A nanobody against a helical site on a dynein heavy chain

A helix that displays small aliphatic residues among serines and an asparagine poses a mixed problem: a partner must cover nonpolar surface without leaving buried polar groups unpaired. Such a helix, flanked by others, forms the site here, on dynein axonemal heavy chain 10-like isoform X1 from Ruditapes philippinarum.

Target sequence: MTSSGQVIDDDRISRISVASNAVAAIPKSDLTETKSYAAPPQAVKDVLEAVMILVGYKGADLDWKNIKKVIGGTQFLKTIGDIDYEKISQETRAKAMNKVSEYSHESIKAISSATTIFYDWVIAVAKE

Starting nanobody: QVQLQESGGGLVQTGGSLRLSCKASGRTFSTIEVAWSRQAPGKQREFVASIGAKHDFRYYSGSVKGRFTVSRDNAKETVYLQMNDLKPEDSAVYYCAAIFYNEDLPPFDYSDYWGRGTQVTVSS

All structures and changes in binding described here are computed predictions, not experimental observations. Residues are numbered sequentially along each chain, not by an antibody scheme. Each trial alters the working design, the best nanobody so far. Target residues are labelled as such; all others belong to the binder.

Trial 1. Leucine goes in place of Glu33, asparagine in place of His55 and alanine in place of Phe108. Glu33, in CDR1, hydrogen-bonds to target Ser17; His55, in CDR2, touches target Ala24 and Leu77; Phe108, in CDR3, meets target Arg15, Ile123 and Ala124. Predicted binding is essentially unchanged, and the swaps are dropped. In a shifted pose, Leu33 lies against target Val18 and Asn21, Asn55 bonds to the backbone of target Ala24, and Ala108 only grazes target Arg15. Gains may offset losses.

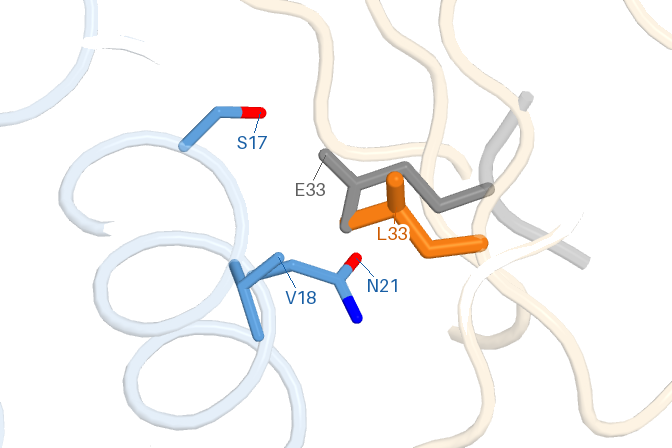
Leucine in place of Glu33 beside target Ser17, Val18 and Asn21, with the old side chain gray, the new one orange and target residues blue. Throughout, dashed lines are the polar contacts of just the one model drawn; the text follows the consensus of the predictions, so the two can differ.

Trial 2. CDR3 takes leucine in place of Tyr101, which contacts target Val18, Ala22 and Ile117 and hydrogen-bonds to target Asp120. The modelled interaction gets weaker. Leucine reaches only target Ala22, and the backbone bond from Glu103 to target His105 also disappears. In this pose, tyrosine's reach and hydroxyl appear useful.

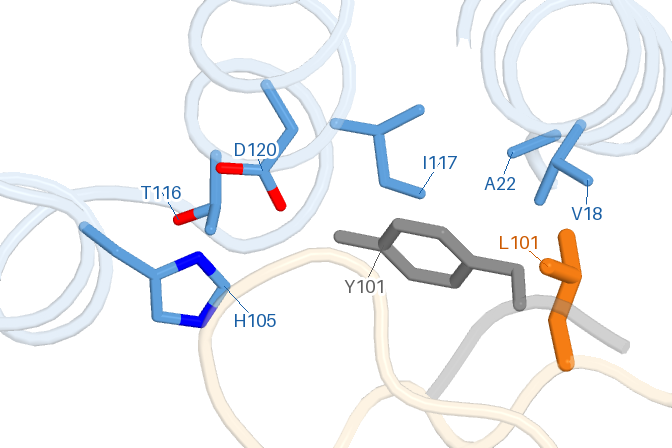
Leucine in place of Tyr101, with target Val18, Ala22, Ile117 and Asp120.

Trial 3. Aspartate stands in place of Ser50, a CDR2 residue hydrogen-bonded to target Ser17. The swap is predicted to be strongly deleterious. No reliable pose emerges, though the cost of stripping water from a carboxylate in a confined space is a plausible cause.

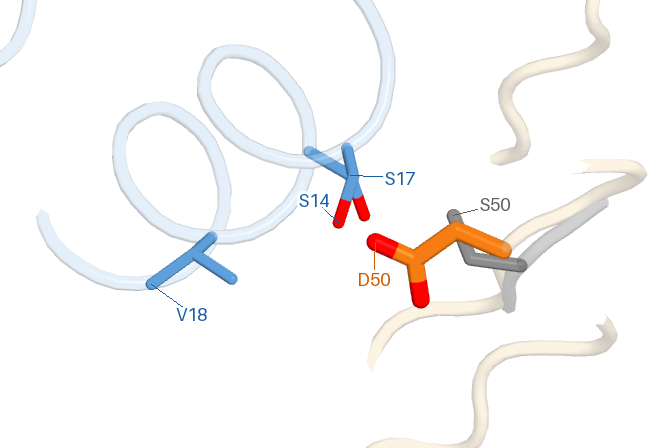
Aspartate in place of Ser50, overlaid on the earlier pose near target Ser14, Ser17 and Val18.

Trial 4. Serine is tried in place of Gly52, which lies in CDR2 and just brushes target Asn21. Predicted binding is greatly reduced, and the complex cannot be modelled with confidence. Glycine may allow a close approach or a backbone conformation that even a small side chain disturbs.

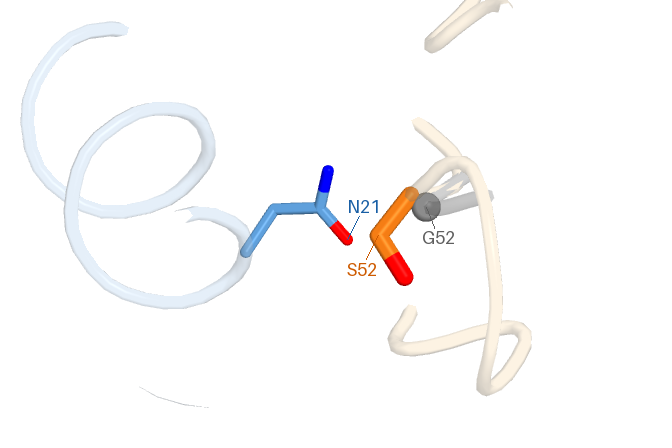
Serine in place of Gly52, overlaid on the earlier pose beside target Asn21.

Trial 5. This variant has isoleucine in place of Thr31, tryptophan in place of Ala53 and asparagine in place of His55. Thr31, in CDR1, has no lasting contact; Ala53 bonds through its backbone to target Asn21; His55 touches target Ala24 and Leu77. The modelled interaction gets stronger, and all three swaps enter the working design. Asn55 rests on target Ala24, yet neither Ile31 nor Trp53 engages the target steadily. The pose shifts, bringing Ile32 against target Asn21 and Ala22 and letting Glu33 bond to target Asn21, while CDR3 loses polar links to target His105, Lys109 and Asp120. The gain may come from this reseating, but no single swap can be credited.

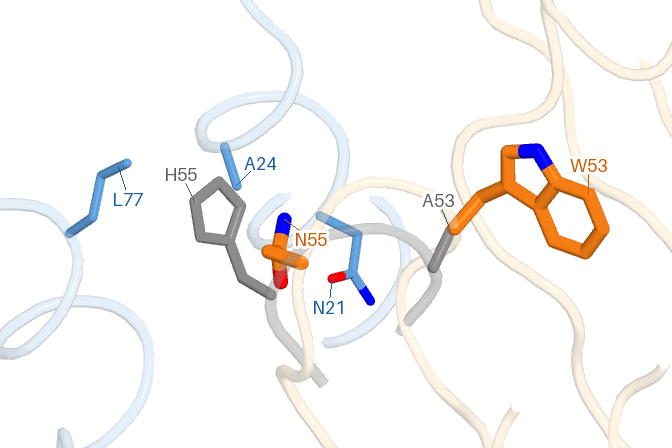
Asparagine in place of His55 and tryptophan in place of Ala53, with target Asn21, Ala24 and Leu77.

Trial 6. Isoleucine goes in place of Glu33, which now hydrogen-bonds to target Ser17 and Asn21. The variant is inferior by the score. Isoleucine retains contact with target Val18 and Asn21 but can supply neither bond, a loss that apparently outweighs the recovered CDR3 links to target Lys109 and Asp120. Leucine's acceptance in trial 1 involves other swaps and a glutamate not yet bonded to target Asn21.

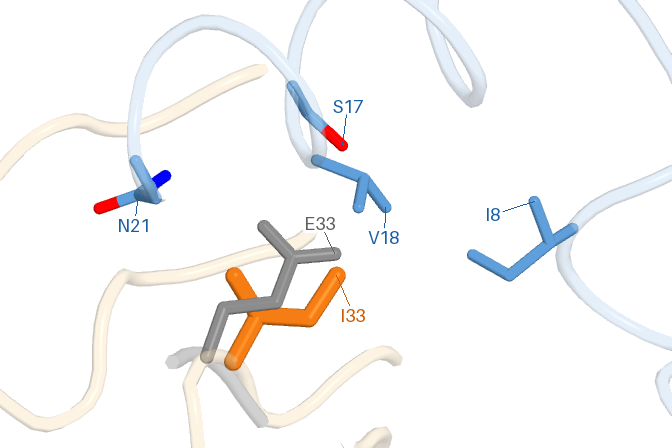
Isoleucine in place of Glu33, with target Ile8, Ser17, Val18 and Asn21.

Trial 7. The swap is glutamate in place of Gly52, still in marginal contact with target Asn21. The modelled interaction gets much weaker, leaving no dependable pose. Since small, neutral serine fares similarly, crowding or backbone strain is a likelier cause than charge alone.

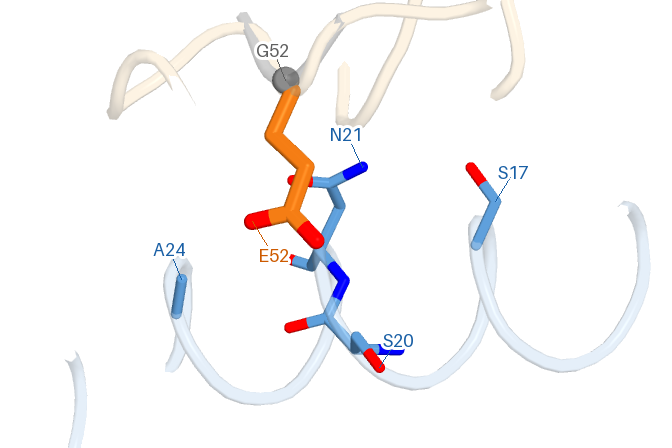
Glutamate in place of Gly52, overlaid on the earlier pose near target Ser17, Ser20, Asn21 and Ala24.

Trial 8. CDR2 receives glycine in place of Asn55, which rests against target Ala24. Predicted binding is sharply reduced. The nanobody adopts a different pose, in which Gly55 has no persistent partner. Added flexibility may unsettle the loop, since both histidine and asparagine are accommodated here.

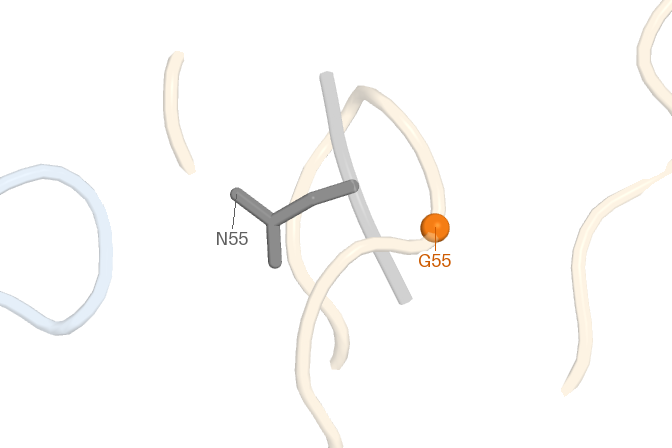
Glycine in place of Asn55, with the old binder overlaid on the new pose and no target residue near enough to draw.

Trial 9. Glutamine stands in place of Phe57, whose ring extends from CDR2 to target Ser20, Asn21, Ala24, Leu77, Ile80 and Gly81. By the score, the variant is far inferior. Its placement is uncertain, but a flexible amide is probably a poor substitute for a ring covering a largely nonpolar patch between helices.

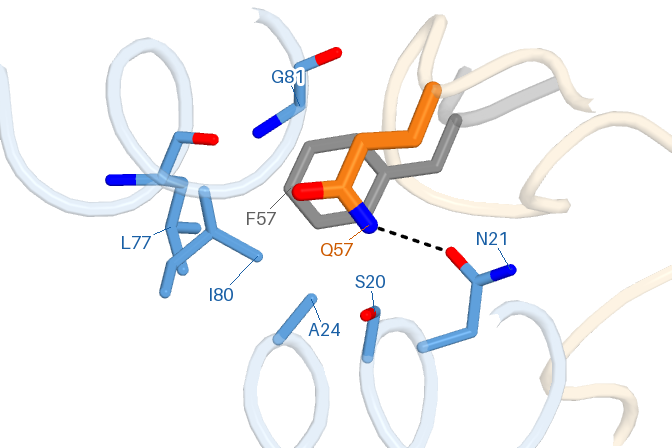
Glutamine in place of Phe57, with target Ser20, Ala24, Leu77 and Ile80.

Trial 10. CDR3 takes arginine in place of Asp112, which skims target residues Gly5 to Ile8. Predicted binding is improved, and Arg112 joins the working design. The arginine itself only grazes target Ser14 and Val18. As the pose shifts, Glu33 gains a bond to the backbone of target Val18, and the Glu103 backbone regains target His105. Meanwhile the framework lets go of target Asp9, and Glu46 approaches the like charge of target Asp10. Reversing the charge may suit this acidic stretch of the target, but no direct contact of the arginine explains the gain.

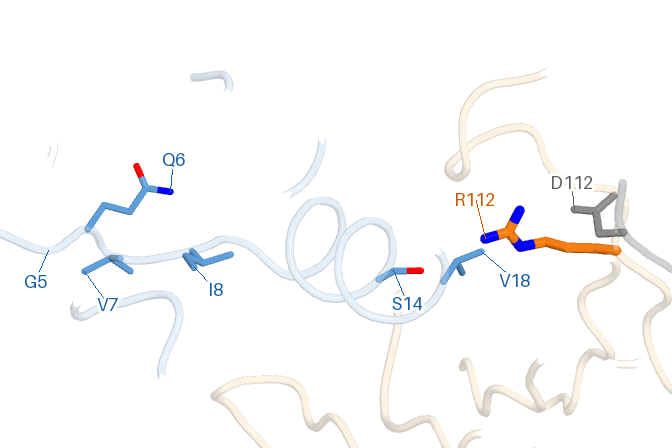
Arginine in place of Asp112, with target Gly5 to Ile8, Ser14 and Val18.

Trial 11. Glutamine in place of Phe57 is combined with isoleucine in place of both Glu103 and Leu105 in CDR3. Phe57 covers its patch between helices, the Glu103 backbone bonds to target His105, and Leu105 lightly touches target His105 and Asp120. The combination is predicted to be deleterious. Gln57 bonds to the backbone of target Leu77 and touches target Gly81, giving up most of the ring's coverage. Ile103 keeps the backbone bond and adds contact with target Lys109, Ser113 and Thr116, while Ile105 has no steady partner. Trial 9 points to the missing ring as the likely cause.

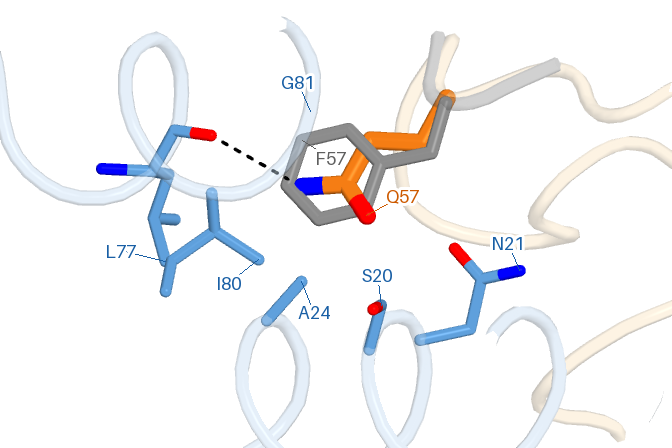
Glutamine in place of Phe57, with target Ala24, Leu77, Ile80 and Gly81.

Trial 12. Proline goes in place of Glu103, which holds target His105 through a backbone hydrogen bond. The swap is predicted to be neutral and is not kept. Pro103 loses the bond and only skims target His105 and Lys109, but Pro106 settles against that histidine, perhaps compensating.

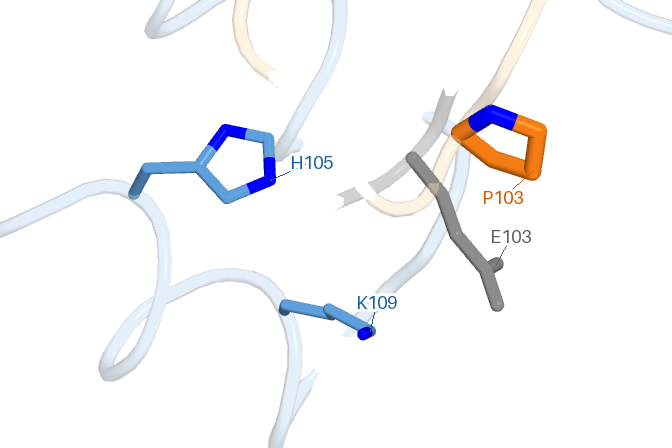
Proline in place of Glu103, with target His105 and Lys109.

Trial 13. Leucine is put in place of Tyr59, and serine in place of both Tyr101 and Leu105. Tyr59, in CDR2, contacts target Ile13, Ser17 and Tyr85 and bonds to target Ser20; Tyr101 now rests only on target Ile117; Leu105 brushes target His105 and Asp120. Predicted binding is about unchanged, and the working design stands. In a shifted pose, Leu59 meets target Ser17, Gly81 and Tyr85, and neither serine holds a contact. New bonds from Ile32 to target Asn21 and from Lys65 to the backbone of target Asp82 may offset those that Glu33 loses. Tyr101, with its smaller footprint, may also matter less than in trial 2.

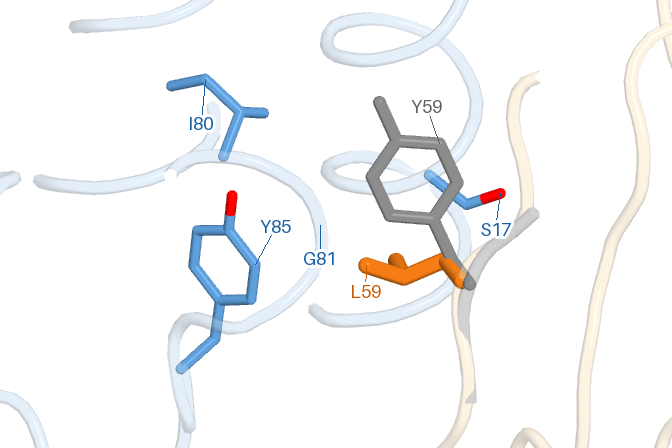
Leucine in place of Tyr59, with the old binder overlaid on the new pose near target Ser17, Ile80, Gly81 and Tyr85.

Trial 14. The variant carries aspartate in place of Ser50, tyrosine in place of Glu103 and alanine in place of Leu105. Ser50 bonds to target Ser17, and the Glu103 backbone to target His105, which Leu105 also grazes. Predicted binding is greatly reduced, with no trustworthy pose. Asp50, damaging alone in trial 3, is the probable cause; the other swaps cannot be judged.

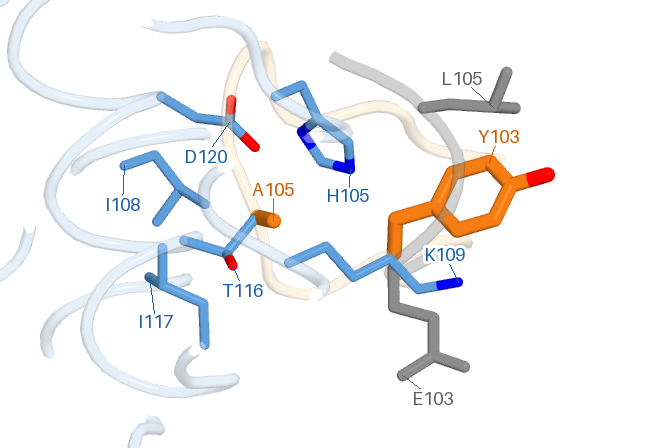
Tyrosine in place of Glu103 and alanine in place of Leu105, overlaid on the earlier pose near target His105, Lys109 and Asp120.

Trial 15. Glutamine is tried in place of Ser50, the hydrogen-bond partner of target Ser17. The modelled interaction gets far weaker. Gln50 touches that serine without bonding to it, and the shifted pose draws Pro107 off target Val18 and Ala19. As both a neutral amide and an acid fare badly, the position seems to need serine's small size and well-placed hydroxyl.

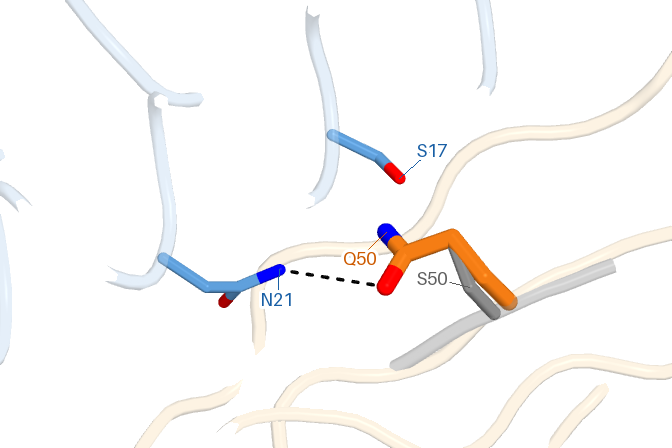
Glutamine in place of Ser50, with target Ser17 and Asn21.

The best design is that of trial 10, carrying Ile31, Trp53, Asn55 and Arg112. Its predicted binding is greatly improved over that of the starting nanobody.

Final sequence: QVQLQESGGGLVQTGGSLRLSCKASGRTFSIIEVAWSRQAPGKQREFVASIGWKNDFRYYSGSVKGRFTVSRDNAKETVYLQMNDLKPEDSAVYYCAAIFYNEDLPPFDYSRYWGRGTQVTVSS

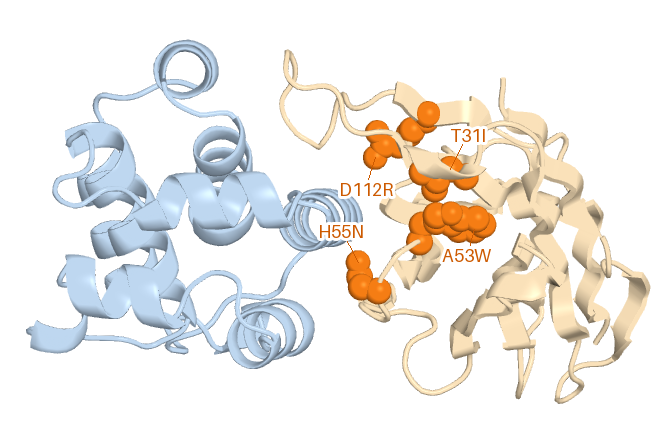
The final complex, with the target pale blue, the binder pale orange and side chains that differ from the start as orange spheres.

The predictions favor a binder that pairs the central helix's polar groups and covers the nonpolar surface beside them. That means glutamate at 33 for target Ser17 and Asn21, serine at 50 for target Ser17, glycine at 52, and phenylalanine at 57 across target Ala24, Leu77 and Ile80. They also favor Arg112 and, as a group, Ile31, Trp53 and Asn55, apparently through the seating of the whole nanobody. Position 103 is more permissive, while Tyr59 and Tyr101 are replaced without predicted cost only in combination. The swaps to avoid are larger or charged residues at 50, side chains at 52, glycine at 55, a polar amide at 57, and a lone aliphatic replacement at 33 or 101.